Interviewer: How does an antibody grip a surface crowded with acidic side chains, yet broken by hydrophobic patches and a few positive charges? That is the problem posed by this type II toxin-antitoxin system HicB family antitoxin from Bacillota.

The target is: MRYRKYIGTVEFSGEDNCFFGKVIGIKSLLSYEGKFMEDLKKDFQCVVDDYLEDCKERGVTPEQPYNEFLDV

The starting Fv is: VH: EVQLVESGAEVKKPGSSVKVSCKASGDTFSTSIFSWVRQAPGQGLEWMGGIIVKRDYTNYAQKFQGRVTITADESTSTAYMELSSLRSEDTAVYYCARLENIGKSEYFLIYGMGVWGQGTTVTVSS VL: QSALTQPASVSGSLGQSVTISCTGSSSNKRRSRRYSWYQQHPGKAPNLMIYDTKRYSGVSNRFSGSKSGNTASLTISGLQAEDEADYYCSSHFSFHSTVFGGGTKLTVL

Structure prediction before any mutation:
């Protein structure tokens, strides 16, 4: 999944019966979850938006994905 | 199971620094996320910052940017918080805490500090 | 000031229920915001009670958490004398960023 230049993984937990993932290519730990794929996508976008707003509020430059695996 | 044991009470002069240690038991230190929280006498809880040990990544509350340094030493399973340029208003109990992750079925679902150190009293007096 | 607003105090009688509120900024529309609740007795470290809307391990079922919009709520039913403590909400949107509310003193009458 891609949103505002950030890339997120998509995984499924059989134990929790839900989708989950994390943003890759950054040091910060940004995770998200959803029962359905649509919920997962919404949560991913919210987590990215919240991260960018937190960085702004703290006066910190957001980390940029520097991973050349974007096309893989 | 994790227990957090903090270093002993400290009395400091204004302008000096303090470094509080937090030794974690168990073998999950490298995958742990620690926070430091302080509480001035009669006041509420105040988050200072945290560290993702595996990533060597720190995030500090804006109020403490430039005065606080949080580090971890995997060889001793110990997290550290150092606060510099101490003032009398820095007199507080300093807690270390670990964010909980309840197994694989609930990983990334928990945003709570389930394990706390006993607290370290730091007194700053002139 | 704290970005999370709690009442300074609440009270309730033995056996009754109380609810403590925790409200984030009205300009904060983050759907991923997760809230936790801590109980603190005098001279002791805080104890995690609720994470998001779920009880932490070993916490009595008299404690329940809920969330609506930017407001989280802690409800304590069947009040007992030992419930008299300070209660703090916190919010996370990542594992390393936390904000605490100002705290609520619960008095059991």
């Amino acid at each position: 999944m891609r949103y505002r230049k950030y890339i997120g993984t998509v995984e499924f937990s059989g134990e929790d019966n839900c989708f989950f993932g994390k943003v890759i290519g950054i040091k910060s730990l940004l995770s998200y979850e959803g029962k359905f794929m649509e919920d997962l996508k919404k949560d991913f976008q919210c987590v990215v938006d919240d991260y960018l707003e937190d960085c702004k509020e703290r006066g910190v430059t957001p980390e940029q994905p520097y991973n050349e695996f974007l096309d893989v | 199971e994790v227990q957090l044991v903090e270093s002993g009470a400290e009395v400091k002069k204004p302008g000096s620094s303090v470094k509080v240690s937090c030794k974690a038991s168990g073998d999950t230190f490298s995958t742990s996320i620690f926070s430091w929280v302080r509480q001035a006498p009669g006041q509420g809880l105040e988050w200072m910052g945290g560290i993702i040990v595996k990533r060597d990544y720190t995030n500090y509350a804006q109020k403490f940017q430039g005065r606080v340094t949080i580090t971890a030493d995997e060889s001793t399973s110990t997290a550290y918080m150092e606060l510099s340029s101490l003032r009398s208003e820095d007199t507080a109990v300093y807690y270390c805490a670990r964010l909980e992750n309840i197994g694989k079925s609930e990983y990334f679902l928990i945003y709570g500090m389930g394990v706390w150190g006993q607290g370290t009293t730091v007194t700053v007096s002139s | 000031q704290s970005a999370l607003t709690q009442p300074a105090s609440v009270s309730g009688s033995l056996g009754q229920s109380v609810t403590i509120s925790c409200t984030g900024s009205s300009s904060n529309k983050r759907r991923s915001r997760r809230y936790s609740w801590y109980q603190q007795h005098p001279g002791k470290a805080p104890n995690l009670m609720i994470y998001d809307t779920k009880r932490y391990s070993g916490v009595s079922n008299r404690f329940s958490g809920s969330k609506s919009g930017n407001t989280a709520s802690l409800t304590i039913s069947g009040l007992q004398a030992e419930d008299e403590a300070d209660y703090y909400c916190s919010s996370h949107f990542s594992f390393h960023s936390t904000v605490f509310g100002g705290g609520t003193k619960l008095t059991v009458l």

Designer: All structures and binding changes here are computed predictions, not measurements. Numbering is sequential along each chain. Binder residues carry VH or VL, and unprefixed residues are the target's. Each candidate is compared with the parent sequence, the best design so far.

Interviewer: Does VH Y107E with VH I110R bind more tightly or more loosely?

Designer: Far more tightly, by prediction. In CDR-H3, VH E107 trades tyrosine's packing on F20 for a salt bridge to K22, despite lying near E11. VH R110 bridges D16 and E33, where isoleucine had no lasting contact. Charge matching probably explains the gain, and both edits carry forward.

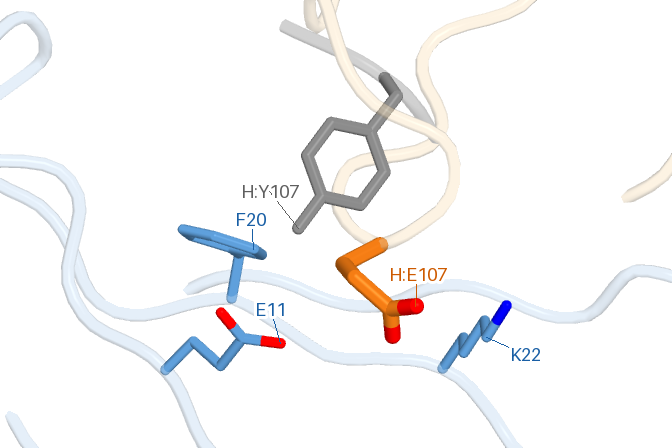
VH Y107E near E11, F20 and K22, with the old side chain gray and overlaid on the new pose, the new one orange and target residues blue. Dashes in these pictures mark polar contacts in a single prediction; some don't hold up in repeat predictions, and the text doesn't count them.

Interviewer: Does VH E107K with VH L109Y raise, lower or preserve binding?

Designer: It lowers predicted binding. VH K107 pairs with E11 instead of K22, leaving K22 near the similarly charged VH R55. VH Y109 keeps leucine's L29 contact but loses its packing against K22 and S31. Either loss could matter.

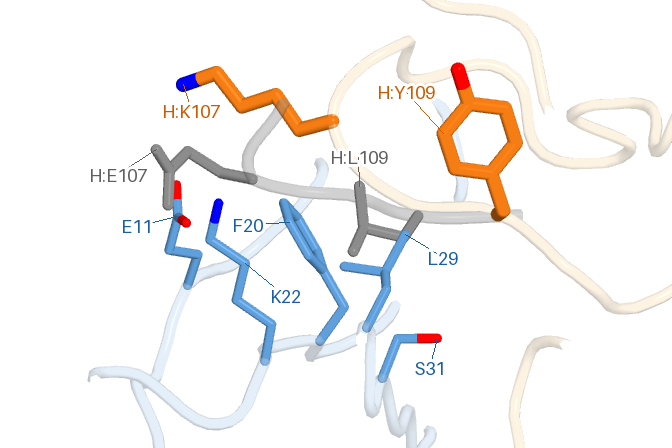
VH E107K and VH L109Y with E11, F20, K22, L29 and S31.

Interviewer: Is VH K54I with VL S94N expected to keep, gain or lose binding?

Designer: Likely to keep it. VH position 54, in CDR-H2, engages nothing steadily either way. VL N94, in CDR-L3, rests against L30, which serine only grazes, without evident benefit. The parent sequence stays.

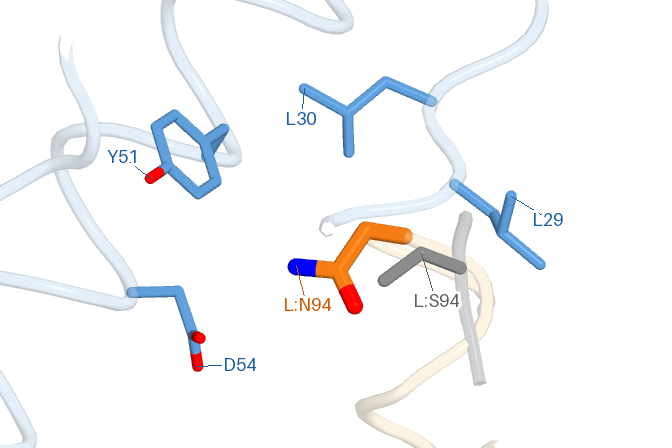
VL S94N with L29, L30, Y51 and D54.

Interviewer: Is VH F108S with VH R110S a help, a hindrance or neither?

Designer: A large predicted hindrance. VH F108 covers S13, D16, C18, F20 and E33, while VH R110 supplies salt bridges. The small serines hold none of these contacts, and the binder shifts on the target.

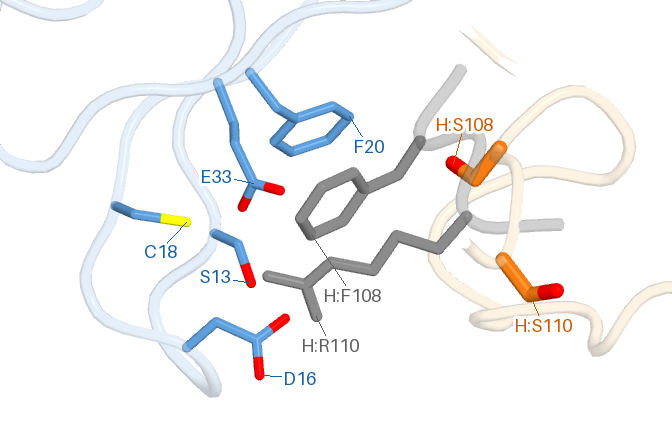
VH F108S and VH R110S with S13, D16, C18, F20 and E33.

Interviewer: Do VH K54R, VL R30K and VL R34H make a better binder?

Designer: No, a poorer one in the model. In CDR-L1, VL K30 keeps arginine's bridge to D54 but loses D50 and E57, and VL H34 gives up the D43 bridge. VH position 54 remains unengaged. This acidic helix seems to suit the arginines' broad, charged tips.

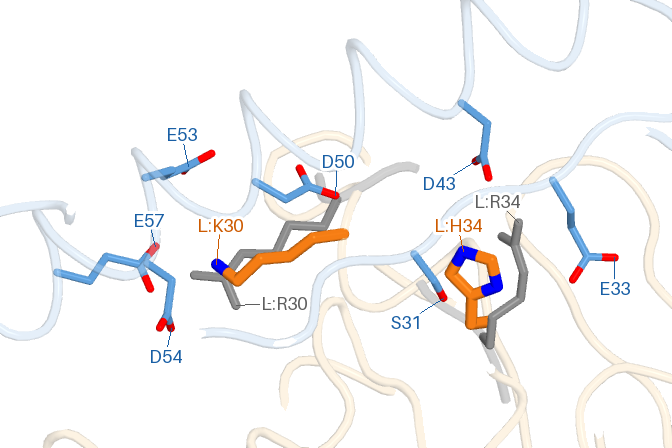
VL R30K and VL R34H with D43, D50, D54 and E57.

Interviewer: Is binding tighter or looser with VL R34T and VL F93Y?

Designer: Looser, as modelled. Threonine drops the D43 bridge. VL F93 nestles against L30, D50, Y51 and D54, whereas tyrosine retains only D50, perhaps because its hydroxyl fits poorly. VL R30 also loses its salt bridges.

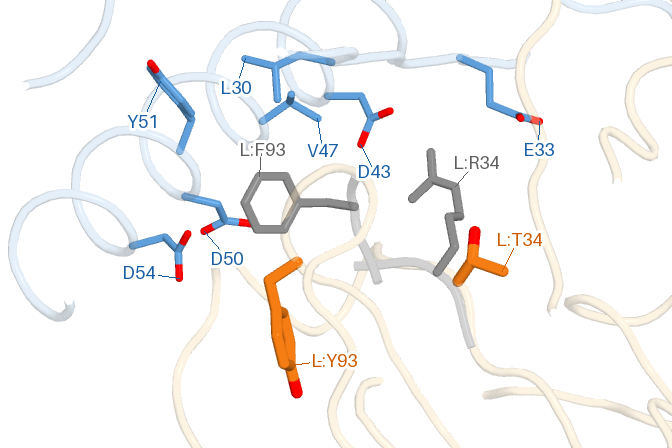
VL R34T and VL F93Y with L30, D43, D50, Y51 and D54.

Interviewer: What do VH E107Y and VH F108Y do to binding?

Designer: They lower it sharply in the prediction. VH Y107 abandons the K22 bridge for S13, D16 and F20, part of the patch VH F108 occupied. VH Y108 merely brushes S31. The new contacts apparently cannot replace the old arrangement.

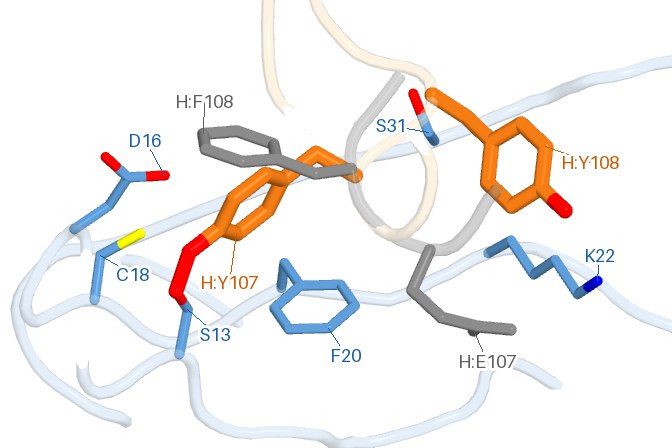
VH E107Y and VH F108Y, old binder overlaid on the new pose, with S13, D16, F20, K22 and S31.

Interviewer: Should VH F108A, VL R31K and VL S94N keep, gain or lose binding?

Designer: They are expected to lose some. Of phenylalanine's patch, alanine reaches only F20. VL K31 preserves the C46 contact, and VL N94 adds hydrogen bonds to S31, so lost packing is the likeliest cause, though it is not isolated.

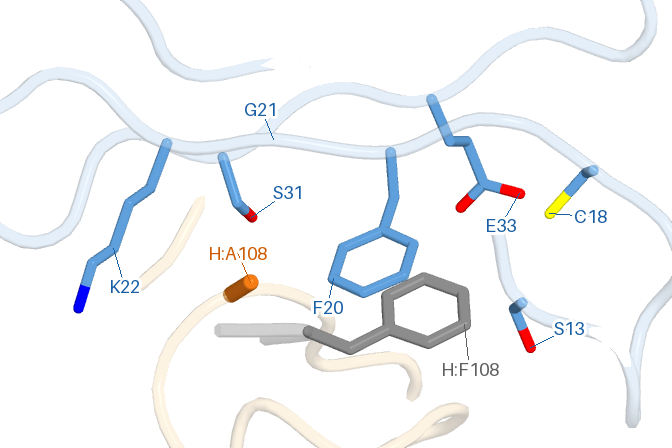
VH F108A with S13, C18, F20 and E33.

Interviewer: What is the verdict on VH E107Y with VH R110Y?

Designer: A major hindrance to predicted binding. VH Y107 touches K22 without glutamate's salt bridge, and VH Y110 loses hold of D16 and E33. Aromatic bulk seems no substitute for charge here.

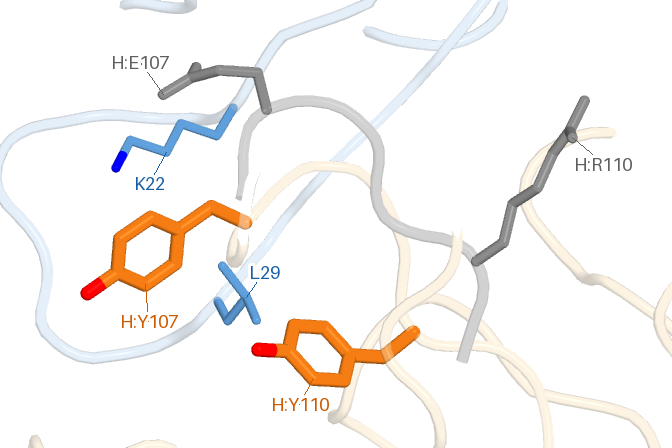
VH E107Y and VH R110Y, old binder overlaid on the new pose, with K22 and L29.

Interviewer: Is the candidate with VH G103S, VL H96D and VL S97R a better binder?

Designer: Yes, it is predicted to be. Where histidine simply leaned on S28, VL D96 hydrogen-bonds to it and to the L29 backbone. VL R97 turns a glancing D54 contact into a salt bridge, although R58 is close. VH position 103 makes no steady contact either way, so CDR-L3 probably supplies the gain. All three edits join the parent sequence.

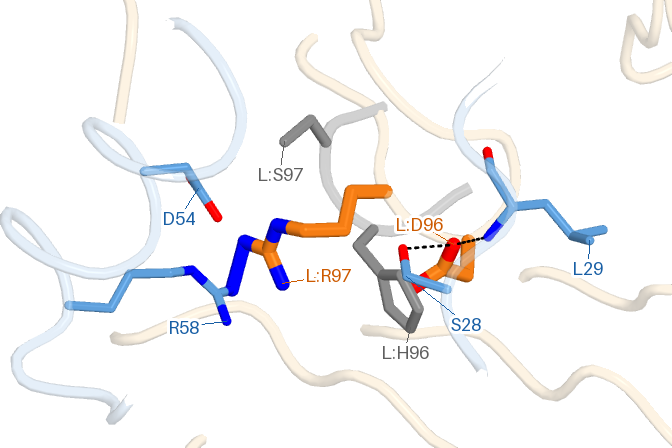
VL H96D and VL S97R with S28, L29, D54 and R58.

Interviewer: Do VL S94E and VL D96R tighten or loosen binding?

Designer: They loosen it, by prediction. VL R96 lies against Y51, giving up aspartate's hydrogen bonds. VL E94 bonds to S28, which serine only skimmed, but brings negative charge near D54, a plausible further cost.

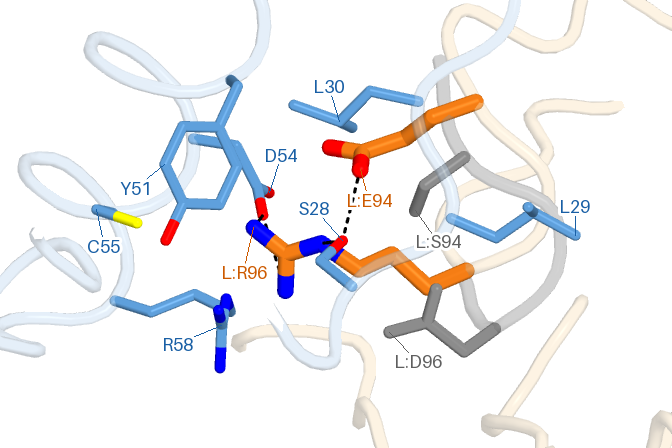
VL S94E and VL D96R with S28, L29, Y51 and D54.

Interviewer: Does VH I52W with VH F108Y raise, lower or preserve binding?

Designer: It greatly lowers computed binding. VH W52 still meets L29, but its CDR-H2 neighbours lose contacts, VH R55 with L29 and VH Y57 with E63. VH Y108 keeps most of the patch, losing S13 and adding a hydrogen bond to E33. These changes do not fully explain so large a drop.

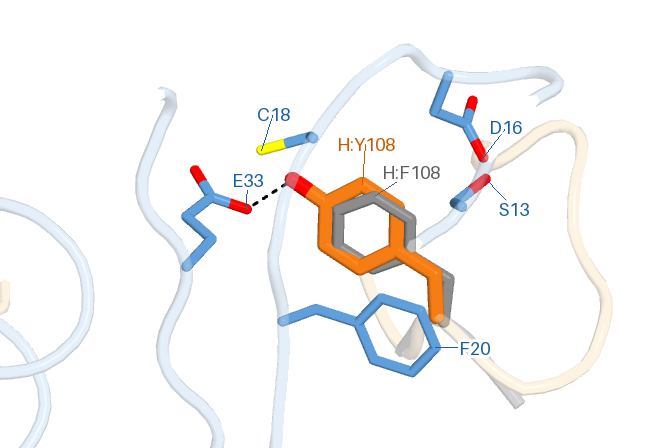
VH F108Y with S13, D16, C18, F20 and E33.

Interviewer: What is expected of VH F108M, VL R34L and VL F95T?

Designer: A likely loss of binding. Methionine covers the same residues as phenylalanine, and VL T95 exchanges S31 packing for another hydrogen bond to L29. VL L34 loses arginine's links to D43 and the S31 backbone, making it the main suspect.

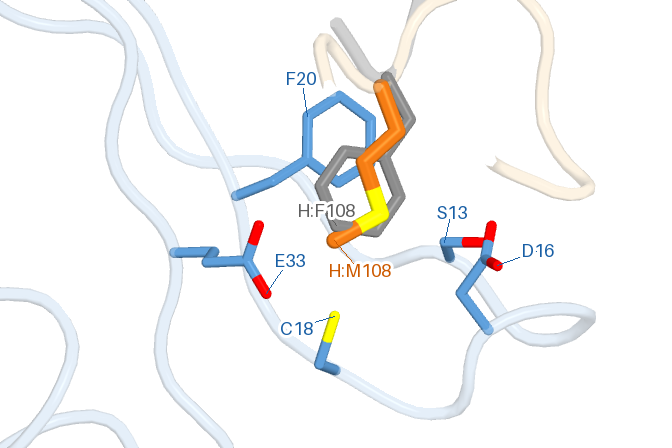
VH F108M with S13, D16, C18, F20 and E33.

Interviewer: Does VH F108V with VL F95N help, hinder or do neither?

Designer: It helps in the model. Valine retains the patch except S13. VL N95 keeps the main-chain bond to L29 and replaces aromatic packing on S31 with hydrogen bonds to S31 and the L29 backbone. The backbones of VH K104 and VH S105 also bond to D16. Neither edit can be credited alone, and both carry forward.

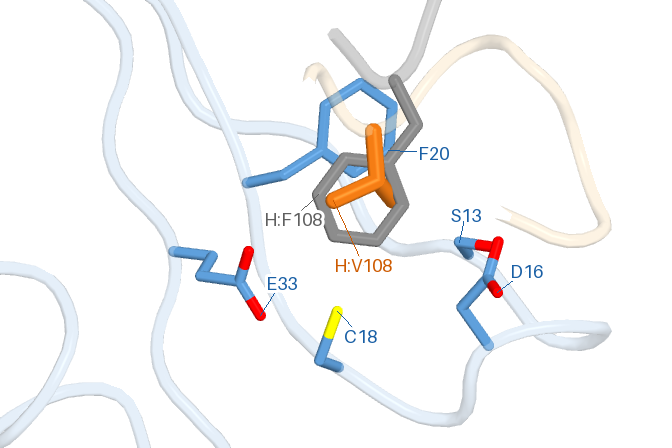
VH F108V with S13, D16, C18, F20 and E33.

Interviewer: Do VH Y57N, VH E107Y and VL K29V improve on the parent sequence?

Designer: No, predicted binding is poorer. VH N57 scarcely reaches K27, S28 and E63, which tyrosine held, and that may be the main cost. VH position 107 touches F20 either way, while VL V29 loses only faint contacts with E53 and E57.

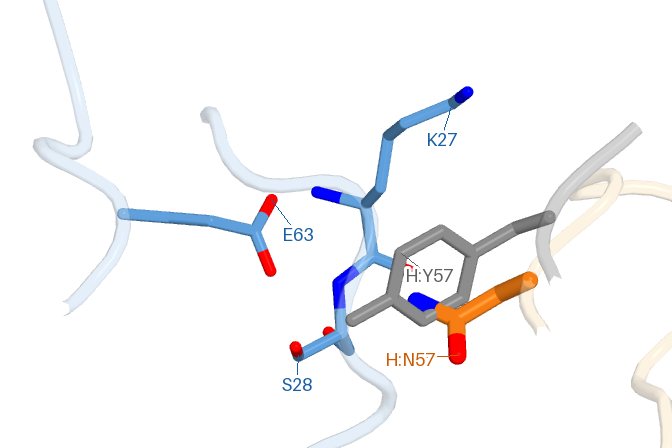
VH Y57N with K27, S28 and E63.

Interviewer: Does VH V53I with VH K54S bind more tightly or more loosely?

Designer: Neither; it is predicted to bind about as well. These CDR-H2 positions have no lasting target contact before or after, and the parent sequence stays.

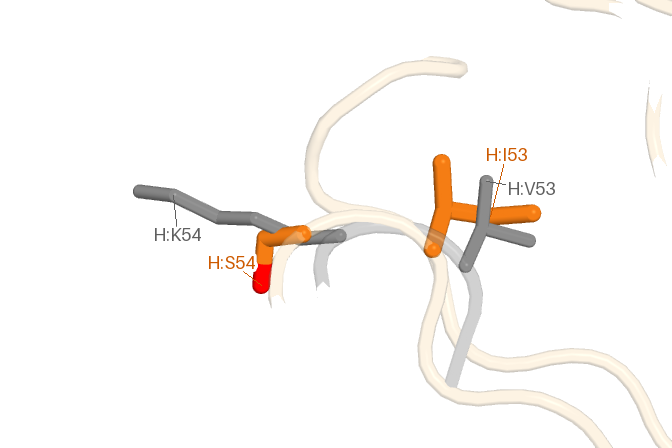
VH V53I and VH K54S, with no target residue near enough to draw.

Interviewer: How does binding respond to VH E107S with VH R110P?

Designer: It falls steeply in the prediction. Serine keeps the F20 contact, but proline loses the bridges to D16 and E33 and may distort the loop. VH S105 also lets go of D16.

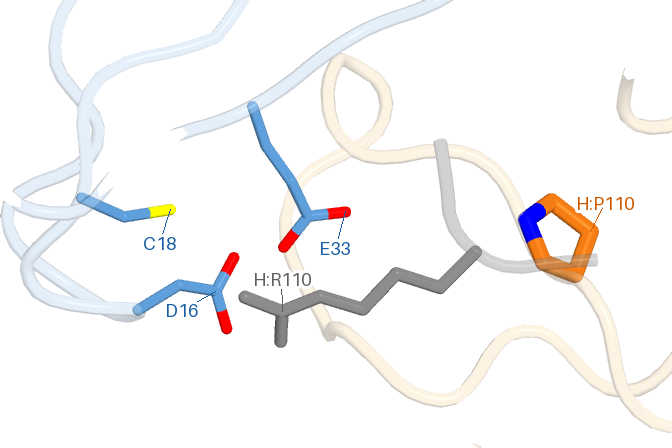
VH R110P with D16, C18 and E33.

Interviewer: Which design is best overall?

Designer: The one carrying VH G103S, VH Y107E, VH F108V, VH I110R, VL F95N, VL H96D and VL S97R. It is predicted to bind far better than the start, with a confidently modelled interface.

Its sequence is: VH: EVQLVESGAEVKKPGSSVKVSCKASGDTFSTSIFSWVRQAPGQGLEWMGGIIVKRDYTNYAQKFQGRVTITADESTSTAYMELSSLRSEDTAVYYCARLENISKSEEVLRYGMGVWGQGTTVTVSS VL: QSALTQPASVSGSLGQSVTISCTGSSSNKRRSRRYSWYQQHPGKAPNLMIYDTKRYSGVSNRFSGSKSGNTASLTISGLQAEDEADYYCSSHFSNDRTVFGGGTKLTVL

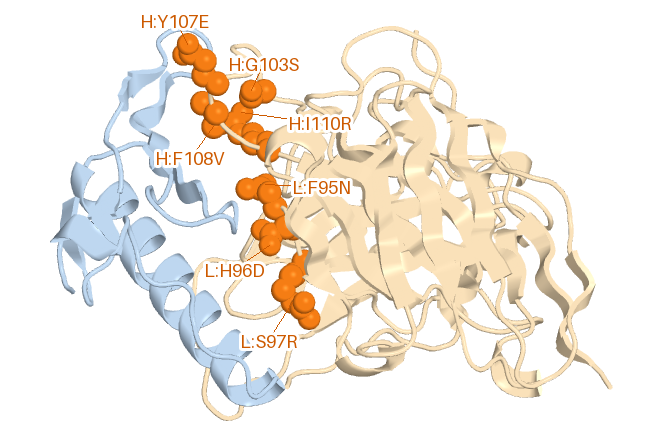
The final complex, target pale blue and binder pale orange, with side chains that differ from the start as orange spheres.

Interviewer: What does this target want from a binder?

Designer: The predictions favor arginines facing its acids: VH R110 at D16 and E33, VL R34 at D43, and VL R97 at D54. They favor hydrophobic packing from VH V108 on C18 and F20 and from VH L109 on L29, with aromatic rings at VH Y57 and VL F93. Short polar side chains, VL N95 and VL D96, suit the stretch from S28 to S31. VH E107 is less certain, since its early K22 bridge gives way to F20 packing.

Because the edits come in groups, individual roles remain inferences. Still, every candidate that removes VH R110 or VL R34 fares worse, as does every one with tyrosine, serine or alanine at VH position 108. The predictions favor avoiding those edits, and suggest little to gain at VH positions 53 and 54.